Engineer: What surface does this nanobody cover on the target, the PTS sugar transporter subunit IIA from Mycoplasmoides?

The target sequence is: MNSNLQKTFSAILKDNNTVALQQTATDWKDAINQVVQLLVNAKLATKEYAEKIIMATEELGPYYIVADHVAMPHAQPSEANLDNGFALLTLKESVKFGDEPIKVLICLSSITADFHTACALPQIAALFDDLDMGNKIAQCQTFNELYRLIDQIDFQKYLN

The starting nanobody is: EVQLVESGGGLVQPGGSLRLSCAASGFNLGTQWMSWVRQAPGKGLEWVSYIIFSRAKINYADSVKGRFTISRDNSKNTLYLQMNSLRAEDTASYYCARLSIYNGRPDVWGQGTLVTVSS

Analyst: It covers a largely hydrophobic helical patch around Leu121, Ile124 and Ala125, plus loops spanning Tyr63 to Asp68 and His74 to Pro77. Numbering is sequential along each chain, not by an antibody scheme. Every structure and outcome here is a computed prediction, with no laboratory measurement behind it.

Engineer: How do T31V and R55G fare together? The binder's Thr31, in CDR1, rests on the target's Pro122, Ala125 and Tyr158, and Arg55, in CDR2, lies against Leu131.

Analyst: The calculation favors them, and this becomes the best design so far. Val31 keeps the same partners, Gly55 scarcely reaches Leu131, and the binder's Ser54 gains a hydrogen bond to the target's Asp129. Valine may suit those nonpolar neighbors better than threonine, but either mutation could be responsible.

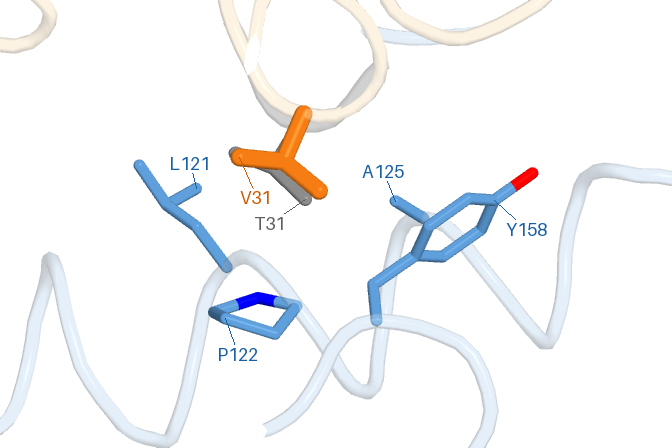
T31V near the target's Pro122, Ala125 and Tyr158, with the old side chain gray, the new one orange and target residues blue. In every panel, a dashed line is a polar contact in that particular model; the text goes by what most predictions agree on, which may be fewer bonds.

Engineer: What about adding V31R and F53I? Val31 has those three partners, while CDR2's Phe53 contacts the target's Val66, Leu121, Ile124, Ala125 and Phe128.

Analyst: That candidate comes out far behind in the prediction. Neither new residue can be placed reliably. Putting a charge on a nonpolar patch and removing an aromatic ring are both plausible causes.

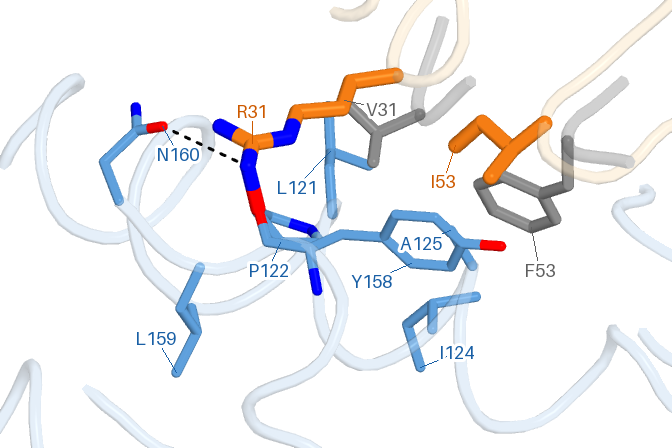
V31R and F53I with the target's Leu121, Pro122, Ile124, Ala125 and Tyr158.

Engineer: And V31L with F53M, at the same two sites?

Analyst: They are predicted to be very harmful. Leu31 loses Ala125, and Met53 retains only Val66 and Ile124. Ser54 trades Asp129 for the backbone of Phe128, and the binder's Lys57 loses its salt bridge to Asp68. Shape seems to matter as well as hydrophobicity.

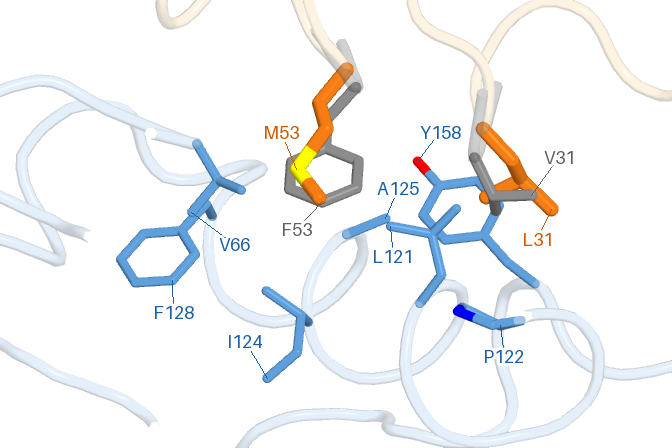
V31L and F53M with the target's Val66, Pro122, Ile124, Ala125 and Tyr158.

Engineer: Ala56 in CDR2 sits against the target's Ala67. What does A56M do?

Analyst: It is strongly disfavored by the calculation. Met56 reaches Val66 and Phe128 as well as Ala67, so added contacts don't explain the result. The site may be too tight for a long side chain.

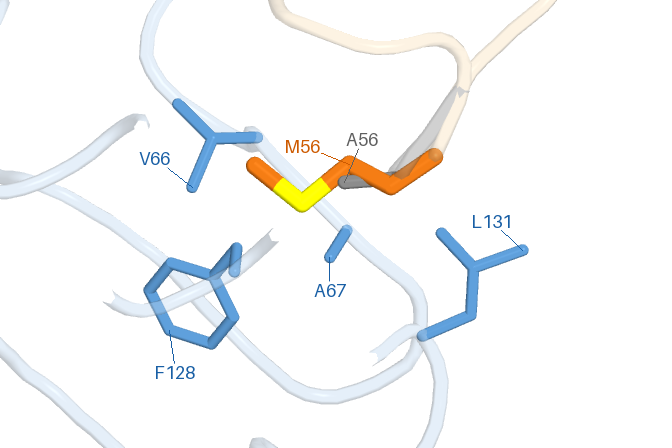
A56M with the target's Val66, Ala67 and Phe128.

Engineer: And A56P, replacing that same alanine beside Ala67?

Analyst: It is expected to hurt, though less. Pro56 contacts Ala67, Phe128 and Leu131, while the binder's Trp33 leaves Tyr63 and picks up Leu121. Proline's rigid ring may shift how the binder sits.

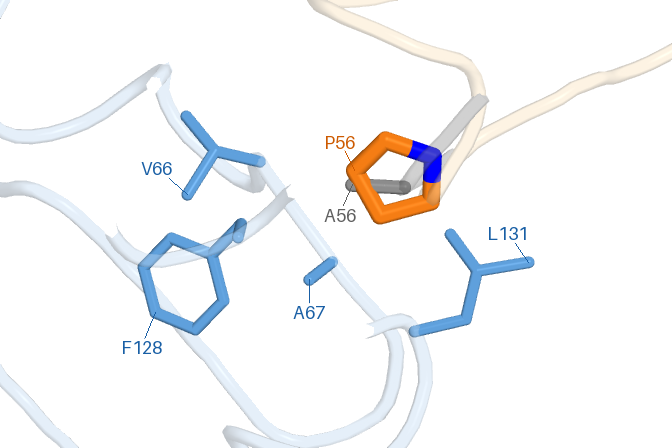
A56P with the target's Ala67, Phe128 and Leu131.

Engineer: Take G30K with S54A. CDR1's Gly30 grazes the target's Ala125, and Ser54 hydrogen-bonds to Asp129.

Analyst: The pair is predicted to be harmless but no improvement, so it isn't kept. Lys30 leans on Tyr158, and Ala54 only brushes Asp129 and Tyr158. The hydrogen bond looks dispensable, unless the lysine offsets its loss.

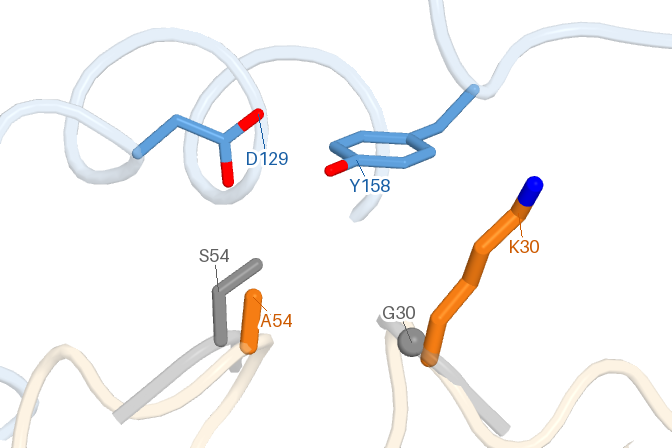
G30K and S54A with the target's Asp129 and Tyr158.

Engineer: How about F53V with G104F? Phe53 spans the hydrophobic patch, and Gly104 in CDR3 hardly meets the target's Tyr63.

Analyst: This candidate is inferior by the score. Phe104 settles against Tyr63, but Val53 misses Leu121 and Ala125. The Ser54–Asp129 and Lys57–Asp68 links go, and the binder's Tyr102 leaves His74. A smaller residue at 53 may seat the loops less well.

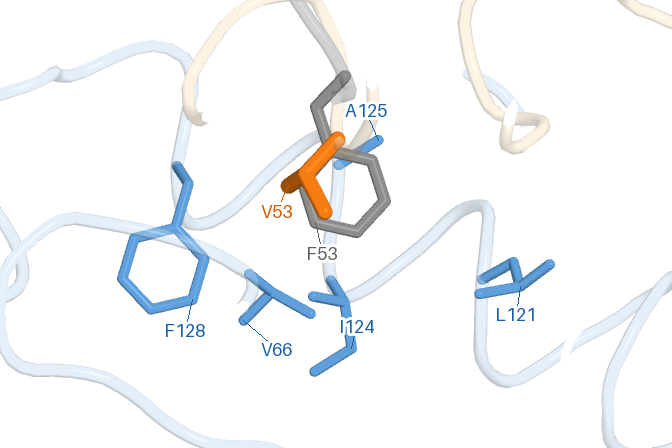
F53V with the target's Val66, Leu121, Ile124, Ala125 and Phe128.

Engineer: What of K57Y with Y102W? Lys57 in CDR2 touches Ala67 and forms salt bridges with Asp68 and Glu100. Tyr102 in CDR3 lies along His74 to Pro77 and against His116, to which it hydrogen-bonds.

Analyst: They come out behind in the prediction. Tyr57 contacts Ile65, Val66 and Ala67 and hydrogen-bonds to Glu100, but cannot form salt bridges. Trp102 adds Ala113 and a backbone hydrogen bond to Tyr63, losing the bond to His116. Either polar loss could outweigh the extra packing.

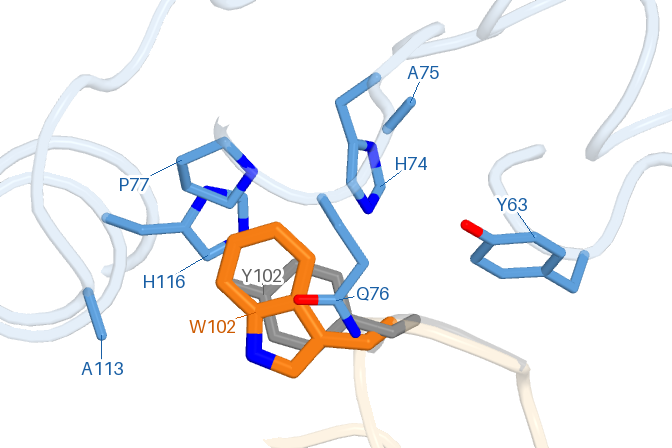
Y102W with the target's Tyr63, His74, Pro77, Ala113 and His116.

Engineer: Back at Ala56, against the target's Ala67, what does A56S give?

Analyst: The score is essentially level, so alanine stays. Ser56 keeps Ala67 and hydrogen-bonds to the backbone of Val66. Considering methionine and proline too, this position seems to want a small residue, polar or not.

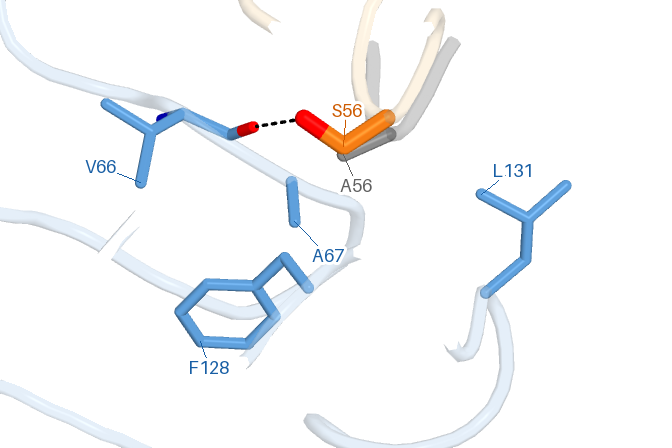
A56S with the target's Val66 and Ala67.

Engineer: What does F53V do alone, replacing the ring that lies between Val66 and the helix?

Analyst: It is expected to hurt badly. Val53 keeps four partners but loses Leu121, and Tyr102 again leaves His74. This isolates position 53, where valine probably fills too little space. The earlier pairing fared less poorly, so G104F may have partly compensated.

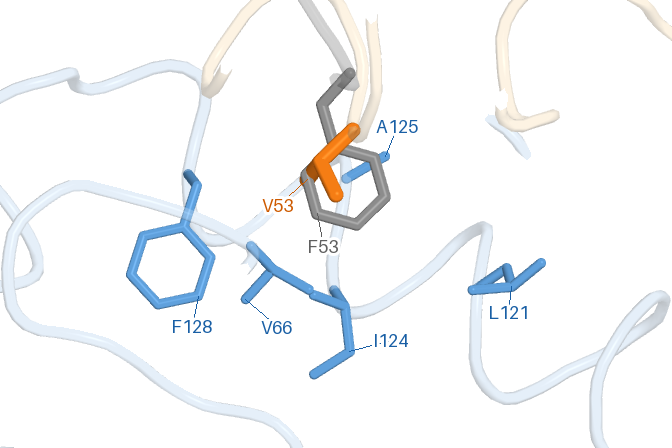
F53V with the target's Val66, Leu121, Ile124 and Phe128.

Engineer: And F53T with G55Y? Phe53 has its five hydrophobic partners, and Gly55 skims Leu131.

Analyst: The calculation disfavors them. Thr53 hydrogen-bonds to Val66's backbone but packs against only Val66 and Ile124, while Tyr55 still hardly reaches Leu131. Tyr102 loses His74 and Ala75. Reduced hydrophobic coverage is a likely cause.

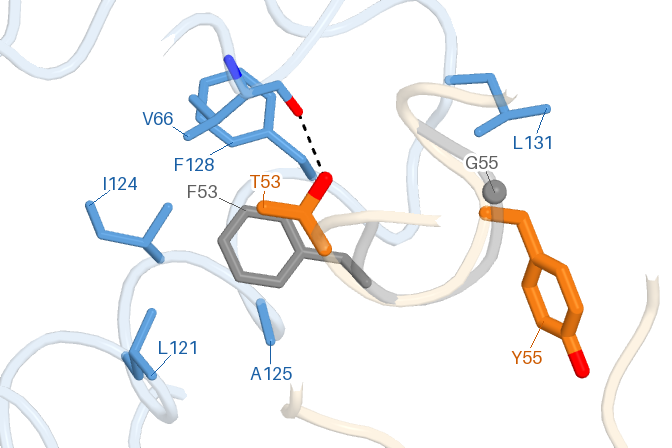
F53T and G55Y with the target's Val66, Ile124 and Leu131.

Engineer: In CDR3, Asn103 rests on the target's Leu60, and Gly104 grazes Tyr63. How do N103Q and G104D fare?

Analyst: They are far inferior by the score, and their placement is too uncertain to read contacts. A longer side chain, a new charge or the loss of glycine's flexibility could each be responsible.

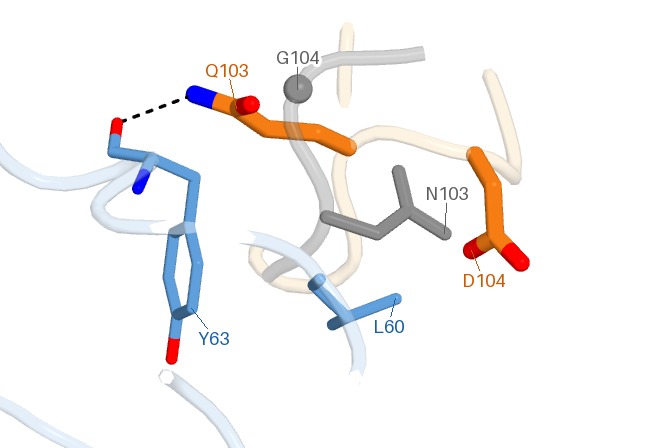
N103Q and G104D with the target's Leu60 and Tyr63.

Engineer: Consider F53D with I101Y. Phe53 covers the hydrophobic patch, while CDR3's Ile101 contacts His116 and Leu121 and makes a backbone hydrogen bond to His74.

Analyst: They are predicted to be severely harmful, with no dependable position for either. Burying aspartate among nonpolar residues is probably costly, so this says little about Tyr101 itself.

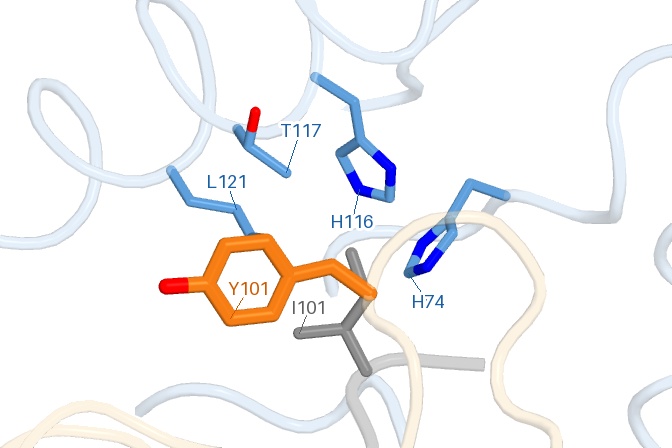
I101Y with the target's His74, His116 and Leu121.

Engineer: What happens with N103S, at the asparagine touching Leu60?

Analyst: It comes out ahead in the prediction and becomes the best design so far. Ser103 still contacts Leu60, and Ser54 now hydrogen-bonds to the target's Tyr158. The smaller residue may let the binder settle differently, though the local contacts don't explain the gain.

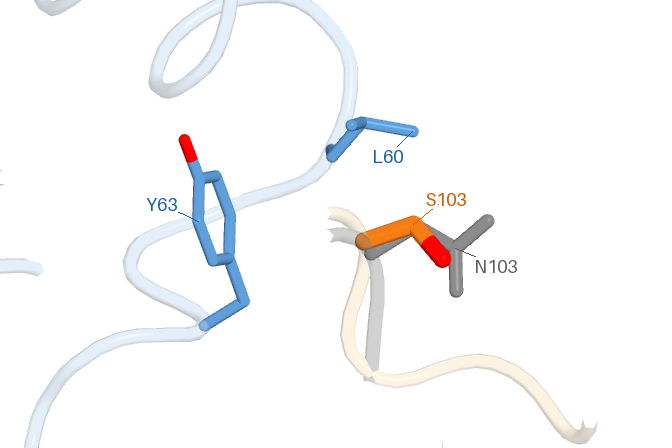
N103S with the target's Leu60 and Tyr63.

Engineer: And S54R on that design, replacing the serine bonded to Tyr158?

Analyst: The calculation is indifferent, so serine stays. Arg54 keeps that hydrogen bond, packs against Tyr158 and adds a salt bridge to Asp129. Solvent exposure may make these contacts worth little.

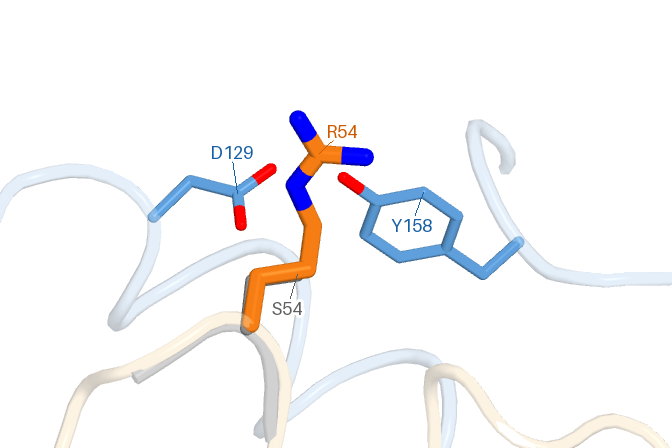
S54R with the target's Asp129 and Tyr158.

Engineer: Which design leads overall?

Analyst: The one carrying T31V, R55G and N103S. It is superior to the start by the score, and its predicted interface is moderately confident.

Its sequence is: EVQLVESGGGLVQPGGSLRLSCAASGFNLGVQWMSWVRQAPGKGLEWVSYIIFSGAKINYADSVKGRFTISRDNSKNTLYLQMNSLRAEDTASYYCARLSIYSGRPDVWGQGTLVTVSS

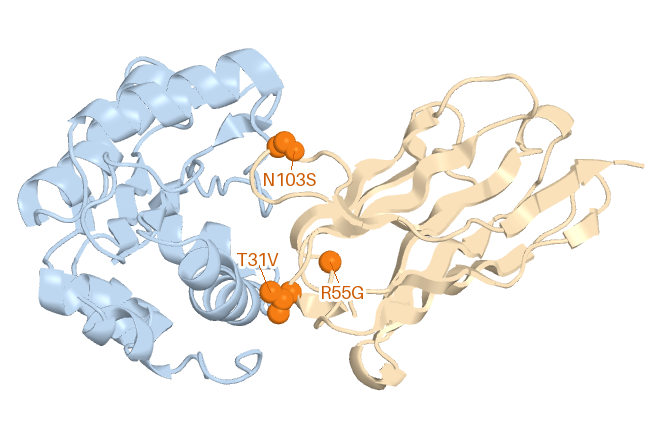
The whole final complex, with the target pale blue, the binder pale orange and side chains that differ from the start as orange spheres.

Engineer: So what does this target want from a binder?

Analyst: The predictions favor the aromatic Phe53 across the target's Val66, Leu121, Ile124 and Ala125. Every candidate replacing it falls behind. They also favor small residues at binder positions 56 and 103, while 54 appears tolerant.

With less certainty, since their mutations come in pairs, they support a compact nonpolar residue at 31, a positive Lys57 facing Asp68 and Glu100, and Ile101 and Tyr102 against His74 and His116. The binder's Trp33 and Ile52 also cover Val66 but are untested. The predictions argue against shrinking 53, putting bulk or proline at 56, and probably placing charges on the hydrophobic patch.